Q: The target is an HTH arsR-type domain-containing protein.

Target sequence: MDFEPLGPDAPLYAIKANLFKALAHPVRIRVLEVLVDAGADGATIDDLAEQSSFDATALAQQLSVLRRHGAVTARRSGDEVRYDVAHPRIGELLAVAKAFLHDTTGRAHPAGRPQLRAVPHPDH

Starting minibinder: PTKLERYIEKLIEAIEGLIEAMAELPAILEEFKEAISSAKSKEERADIELEYMEKMDEVLEKIDDQSDSIAEFFEEILELLAQ

Structure prediction before any mutation:
């Protein structure tokens, strides 16, 4: 019996698993965090590069994966491409994951002091 | 061929398909880099970026399909070996 790839009629738990595969990468999580913080304006690849430690080529590759799996959309805005989270619920999903980690490991706090106005340096 | 041998053959074919699909990535990346470096306007860069996204979508679909097949055939082989 031959295996078939997931189709449009796949059961929801299989579709959920594919979504989580798209999220299962630290660079992709960081990209989503920046996009969630950017809100309705979204971000260009250049914006993402400034907000992260990743170069534009690596970001383009990770954005293509996120777009393929429906976590991010790309839209033309004037003479540039802007990326957004596909739905605000992505932000809620990330927030629940953060709360879970805080409740079970104590690791939800930002590095450094909570009152920082500059980019904090991790204390660990 | 035995059921085990058939699944091993299918696994090998899926791995070969994955390698073939992944082999498309360097050319797509190089085309993207070269096009971006040669772009003469922001508008042209945007066109190139969107084209890259579409090309990657096609290749990533092939990669996803082969990866899913590999996982499924491997699980079937493990089940047969456990019998």
């Amino acid at each position: 019996m031959d295996f078939e790839p997931l189709g449009p009629d796949a059961p929801l738990y299989a579709i959920k698993a594919n979504l989580f595969k798209a999220l299962a990468h630290p660079v992709r999580i960081r990209v989503l965090e920046v996009l969630v913080d950017a809100g309705a304006d979204g971000a260009t690849i250049d914006d993402l590069a400034e907000q992260s430690s990743f170069d534009a080529t690596a970001l383009a590759q990770q954005l293509s994966v996120l777009r393929r799996h429906g976590a991010v959309t790309a839209r033309r805005s004037g003479d540039e491409v802007r990326y957004d989270v596909a739905h605000p619920r992505i932000g809620e999903l990330l927030a629940v994951a953060k709360a879970f980690l805080h409740d079970t490991t104590g690791r939800a706090h930002p590095a450094g002091r909570p009152q920082l106005r500059a980019v904090p340096h991790p204390d660990h | 061929p035995t059921k085990l041998e058939r699944y091993i053959e299918k696994l090998i074919e899926a791995i070969e398909g994955l390698i073939e699909a992944m082999a498309e990535l360097p050319a797509i990346l190089e085309e993207f880099k070269e096009a971006i470096s040669s772009a003469k306007s922001k508008e042209e860069r945007a066109d190139i970026e969107l084209e890259y996204m579409e090309k990657m979508d096609e290749v990533l679909e092939k990669i996803d399909d082969q990866s899913d097949s590999i996982a499924e055939f491997f699980e079937e082989i493990l089940e047969l070996l456990a019998q």

A: All structures and outcomes here are computed predictions rather than measurements, and real binding may differ.

Q: Is the binder variant with F32→Y, M56→F and L60→T predicted to be affinity-enhancing, affinity-reducing or neutral?

A: Affinity-enhancing, and it becomes the running best. In the binder's first helix, Y32 keeps target A60 and adds T57. In the second, F56 spreads from target S64 onto A60 and Q61, while T60 gives up target S64 and V65 but keeps R68. Broad rings may cover this target helix well, though no substitution can be credited alone.

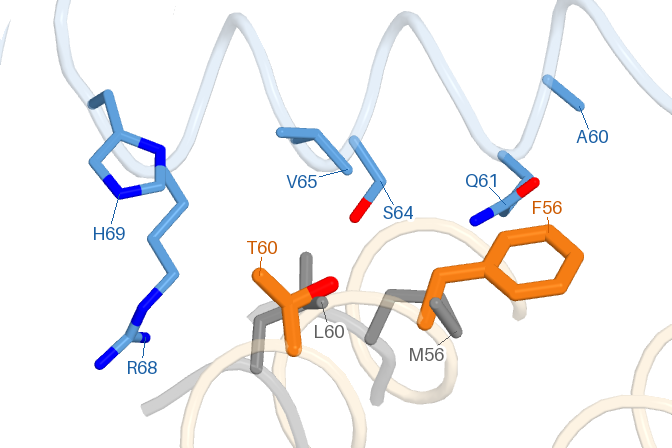
Binder L60→T and M56→F near target A60, Q61, S64, V65 and R68, with old side chains gray, new ones orange and target residues blue. Only one of the repeated predictions is pictured each time, with dashes for its possible hydrogen bonds; the text goes by what most predictions agree on, which may be fewer bonds.

Q: Are E43→R and L50→N harmful or helpful to the modelled complex?

A: Very harmful, leaving no reliable pose. In the running best, these second-helix residues hold the target's strands: binder E43 makes a backbone hydrogen bond with target R76, and binder L50 rests on target V81. Charge repulsion and the loss of a nonpolar contact could both contribute.

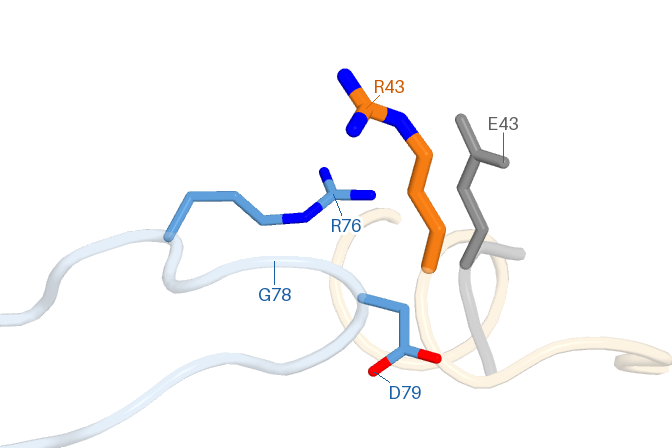
Binder E43→R laid onto the earlier pose, near target R76, G78 and D79.

Q: Which way does predicted affinity move with R45→Q and D64→N?

A: Downward. Binder position 45 loses its salt bridge to target D46, and position 64 loses both its bridge to target R68 and its hydrogen bond to H69. Neutral amides probably cannot replace the charge pairing at one or both sites.

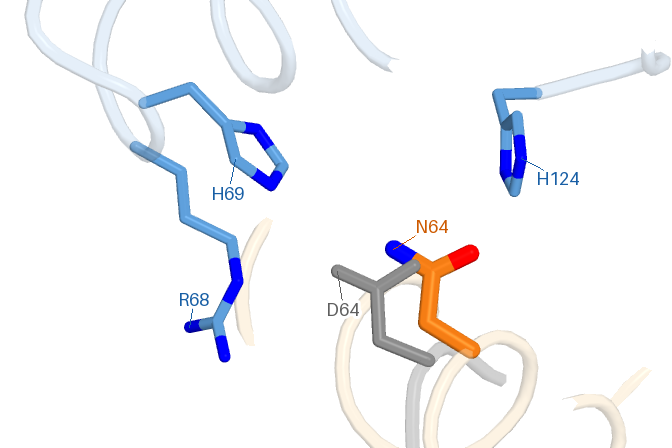
Binder D64→N with target R68, H69 and H124.

Q: Would A71→R and E72→D be expected to bind any differently from the running best?

A: No, essentially no differently, so neither is kept. Late in the second helix, binder R71 brings a like charge near target K21, and D72 loses the glutamate's packing and hydrogen bond with target F3. Those interactions seem to matter little.

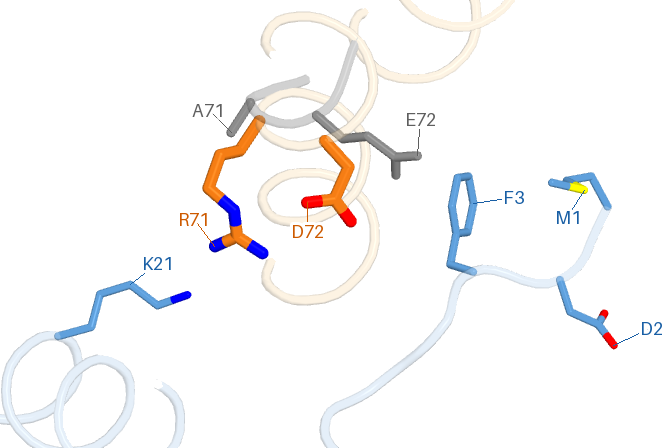
Binder A71→R and E72→D near target M1, D2, F3 and K21.

Q: Should K42→A, M53→I and F56→V be considered a gain-of-binding variant?

A: No, predicted binding drops sharply, with no dependable placement. Binder K42 had touched target D79, M53 had nestled among target L63, S64, R67 and Y83, and F56 had covered target A60, Q61 and S64. Isoleucine and valine branch near the backbone and may lack the reach for these surfaces.

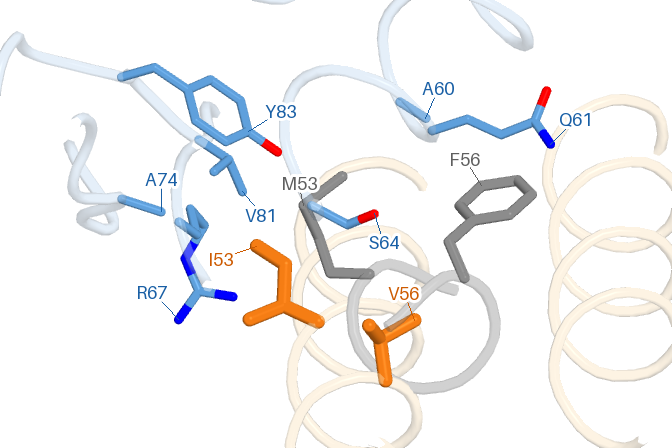
Binder M53→I and F56→V near target A60, Q61, S64, R67 and Y83.

Q: How would you classify the predicted effect of M53→R with D64→N?

A: Strongly affinity-reducing, and the pose becomes uncertain. Arginine would put a positive charge in methionine's partly nonpolar site beside target R67, while asparagine removes the charge that pairs with target R68. Either could be costly.

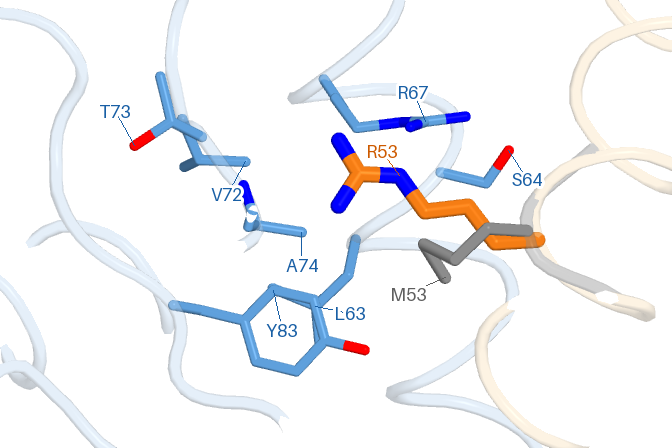
Binder M53→R laid onto the earlier pose, near target L63, S64, R67 and Y83.

Q: Do L29→M and D64→E harm or help the predicted complex?

A: They help, and both join the running best. Binder M29, in the first helix, stays on target T57 but leaves Q61. Binder E64 preserves the salt bridge to target R68 and the hydrogen bond to H69, and now also lies against that histidine. The same charge on a longer side chain may fit better.

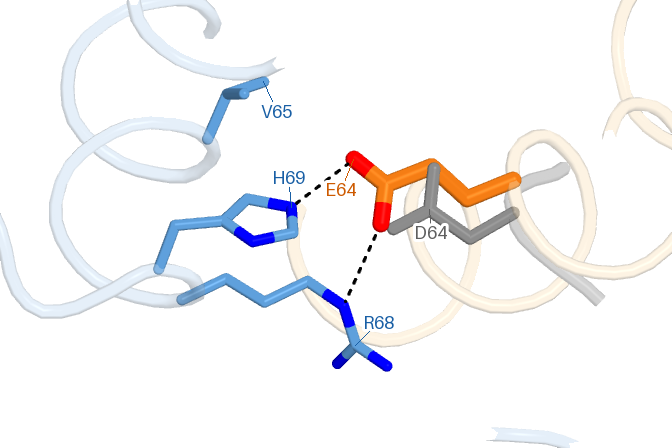
Binder D64→E beside target V65, R68 and H69.

Q: Where does computed affinity go with M29→R and M53→E?

A: Far downward, and no convincing complex emerges. The binder's methionines had met target T57 and the site around target L63 and Y83. Although target R67 offers an opposite charge, partly burying a glutamate may cost more than pairing returns. The arginine's share is unclear.

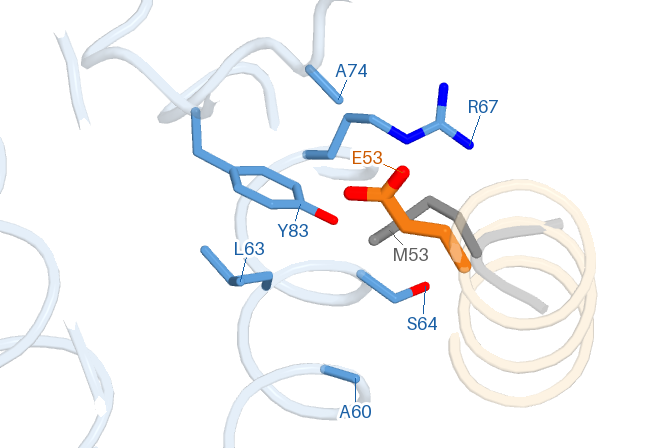
Binder M53→E laid onto the earlier pose, near target L63, S64, R67 and Y83.

Q: Would M53→S and D68→V change how the binder is expected to bind?

A: Yes, it is predicted to bind more weakly. Binder S53 hydrogen-bonds to target R67 but loses methionine's packing. Binder V68 trades a salt bridge with target K21 for contact with F3 and P5. The new interactions apparently fail to repay the old.

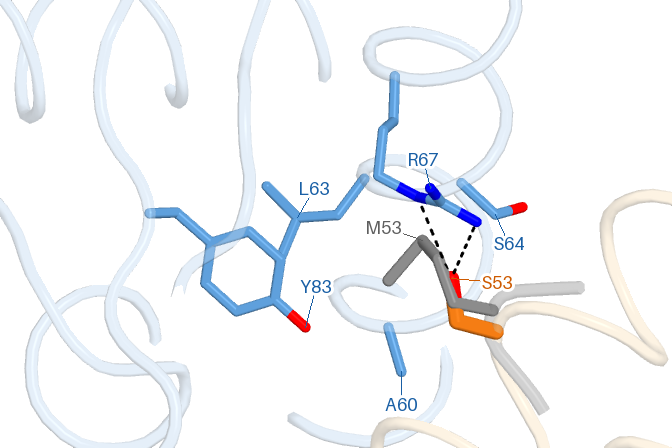
Binder M53→S among target A60, L63, S64, R67 and Y83.

Q: Does the variant with Y32→S, M53→K and F56→R gain binding?

A: No, it loses much of its predicted binding and has no trustworthy pose. The binder's rings over target T57, A60, Q61 and S64 are gone, and lysine would sit near target R67. Small or charged replacements probably suit this packing surface poorly.

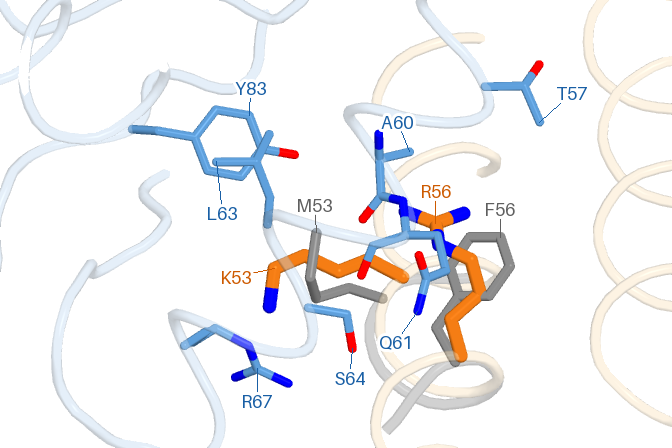
Binder M53→K and F56→R laid onto the earlier pose, near target A60, Q61, S64 and R67.

Q: Do D65→E and E72→V enhance predicted affinity, reduce it or leave it alone?

A: They leave it about the same and are not carried forward. Binder D65 had only grazed target P5, and binder E72 had leaned on target F3. Neither replacement makes a lasting contact, which suggests the original acids contribute little.

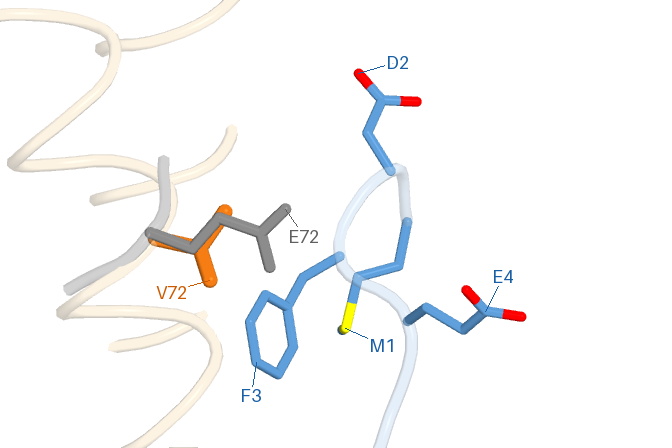
Binder E72→V near target M1, D2, F3 and E4.

Q: Is E49→F with E54→D helpful or harmful in the prediction?

A: Very harmful. Binder F49 still meets target I45 and V81, but replaces the hydrogen bond to target Y83 with packing. The shorter binder D54 keeps the salt bridge to target R67, while some binder contacts with target R68 and R76 disappear. The lost hydrogen bond is a plausible cause, but it is not isolated.

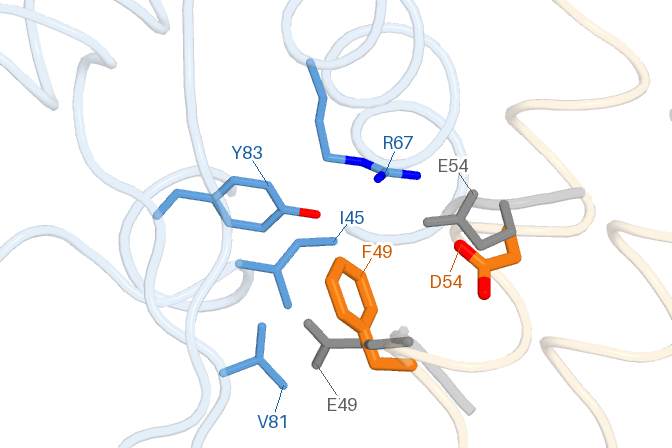
Binder E49→F and E54→D with target I45, R67, V81 and Y83.

Q: In which direction do M29→E and E64→D move modelled affinity?

A: Steeply downward. Binder E29 still touches target T57, but D64 loses the bridge to target R68 and only brushes H69. Aspartate made that bridge in earlier designs, so its shorter reach is unlikely to be the whole explanation, and the new charge at binder position 29 may contribute.

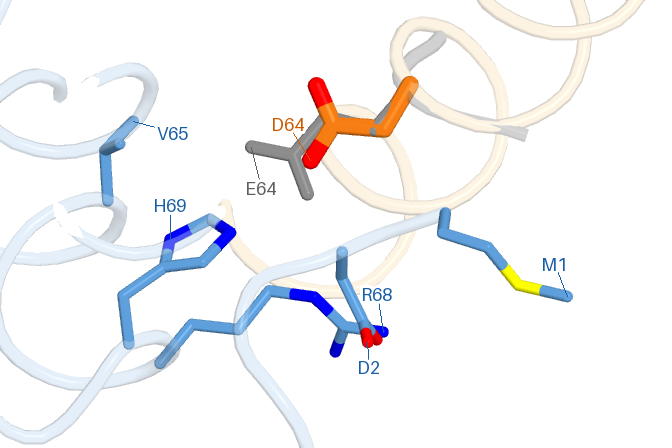
Binder E64→D near target V65, R68 and H69.

Q: Would D65→Y and E72→F bind any differently from the running best?

A: Yes, more strongly by prediction, making this the new running best. Binder Y65 settles against target F3 and P5, and binder F72 against target M1 and F3. Binder F73 also gains contact with target D2. Rings seem to suit the nonpolar groups of the target's N-terminal loop better than acids do.

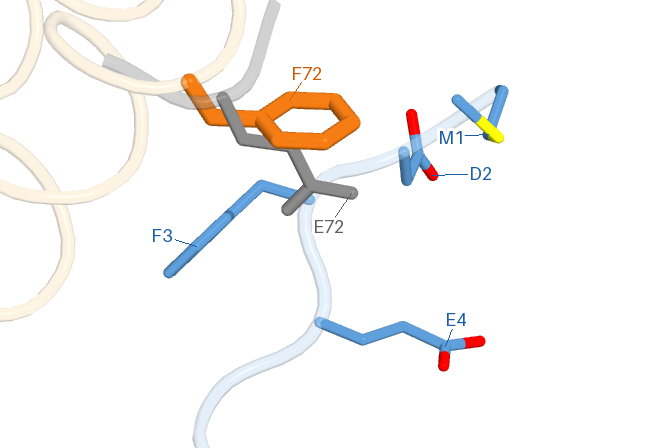
Binder E72→F beside target M1, D2, F3 and E4.

Q: Should M29→I, E49→H and E64→D count as a gain in predicted binding?

A: No, as a large loss. Binder I29 stays on target T57, but H49 keeps only target I45, losing V81 and the hydrogen bond to Y83. Binder D64 retains its polar links but stops packing against target H69. This again hints that binder E49 matters, though the other substitutions may share responsibility.

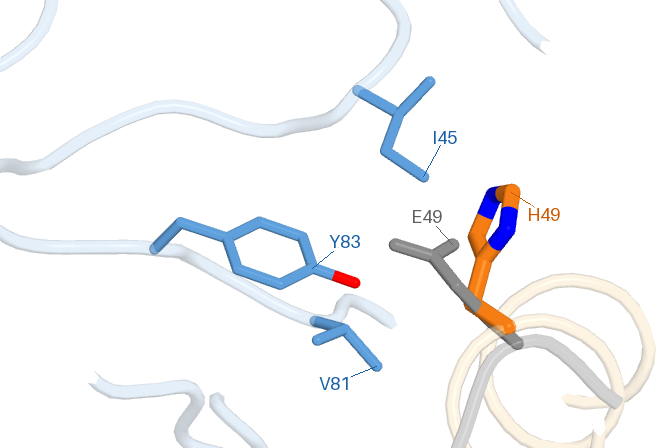
Binder E49→H with target I45, V81 and Y83.

Q: Which class does D57→P with Y65→F fall into?

A: It is predicted to be affinity-reducing. Binder F65 keeps tyrosine's contacts with target F3 and P5. Binder P57 loses a backbone hydrogen bond with target S64 and a salt bridge to R68, and hardly reaches either residue. Proline also tends to distort helices, making it the likelier cause.

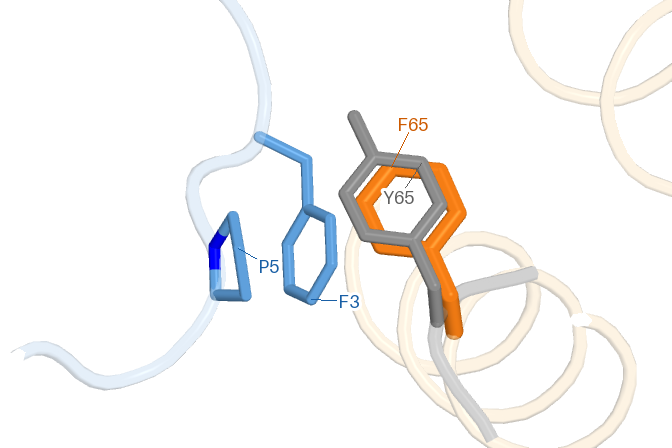
Binder Y65→F beside target F3 and P5.

Q: Are Y7→S and E61→K harmful or helpful to the computed complex?

A: Neither; they are roughly neutral, and the running best stands. Binder position 7, in the first helix, loses only a faint touch on target M1. Binder K61 still lies against target R68 without the salt bridge, so that particular bridge appears dispensable.

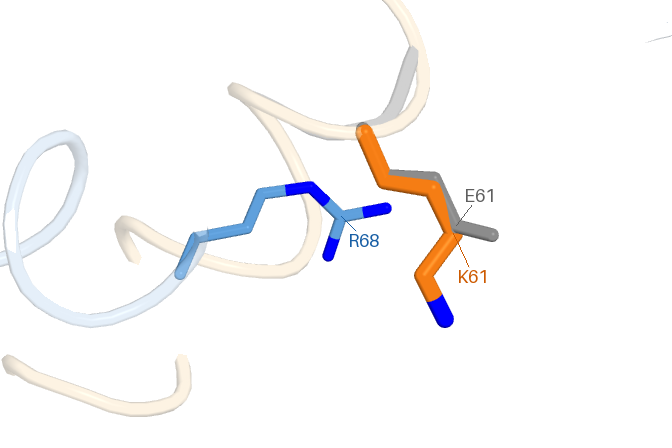
Binder E61→K next to target R68.

Q: Which way does expected affinity shift with M53→H, E54→Q and F72→L?

A: Downward. Binder H53 occupies methionine's site and hydrogen-bonds to target S64 and Y83. However, binder Q54 loses the salt bridge to target R67, and L72 keeps target F3 but loses M1. The histidine's polar contacts apparently do not offset the combined changes.

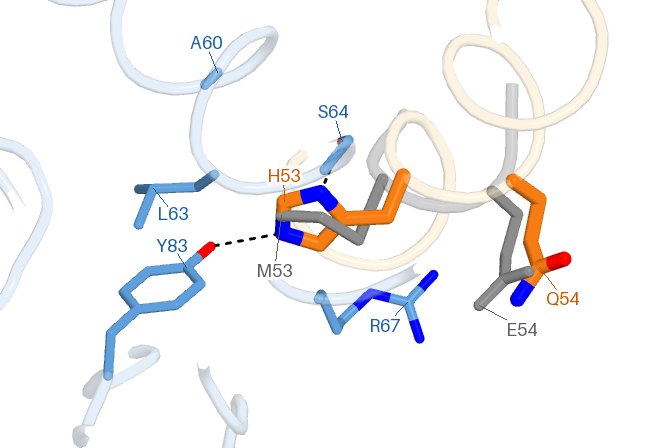
Binder M53→H and E54→Q among target L63, S64, R67 and Y83.

Q: Would K10→E and E43→Q make any difference to predicted binding?

A: Essentially none, and neither is kept. Binder E10 turns a salt bridge with target D2 into a meeting of like charges, seemingly at little cost. Binder Q43 preserves the backbone hydrogen bond with target R76, which need not depend on an acidic side chain.

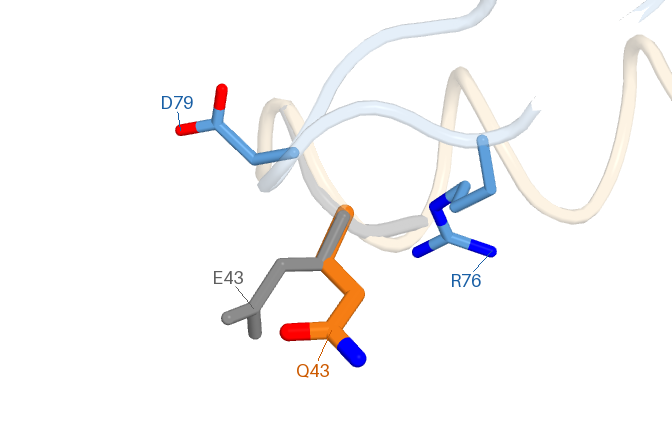
Binder E43→Q near target R76 and D79.

Q: Which design is best overall?

A: The one carrying L29→M, F32→Y, M56→F, L60→T, D64→E, D65→Y and E72→F. It is predicted to be far better than the start, with a confidently modelled interface.

Its sequence: PTKLERYIEKLIEAIEGLIEAMAELPAIMEEYKEAISSAKSKEERADIELEYMEKFDEVTEKIEYQSDSIAFFFEEILELLAQ

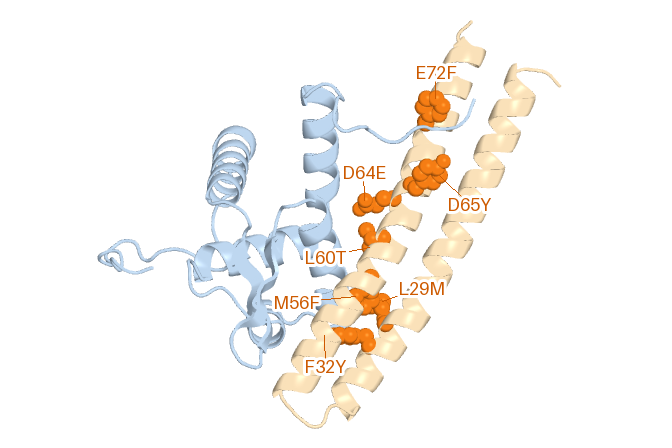
The whole final complex, with the target pale blue, the binder pale orange and side chains that differ from the start as orange spheres.

Q: What does this target want from a binder?

A: The predictions favor nonpolar packing flanked by well-placed acids, mostly along the binder's second helix. They favor methionine at binder position 53, among target L63, S64, R67 and Y83. Aromatic rings suit binder positions 32 and 56, over the target helix around A60, and positions 65 and 72, around target F3. Methionine at binder position 29 accompanies these, resting on target T57.

Among the acids, the preferred arrangement has binder E49 hydrogen-bonding to target Y83, binder E54 and D57 pairing with target R67 and R68, and binder E64 reaching target R68 and H69. Charges at binder positions 10, 43 and 61 look more negotiable, although the variant containing R43 fares badly.

The predictions argue against charged, polar or branched replacements for binder M53, removing the ring at 56, replacing E49, neutralizing or shortening E64, and putting proline within the contact helix. Since every variant combines substitutions, each of these single-position preferences is an inference.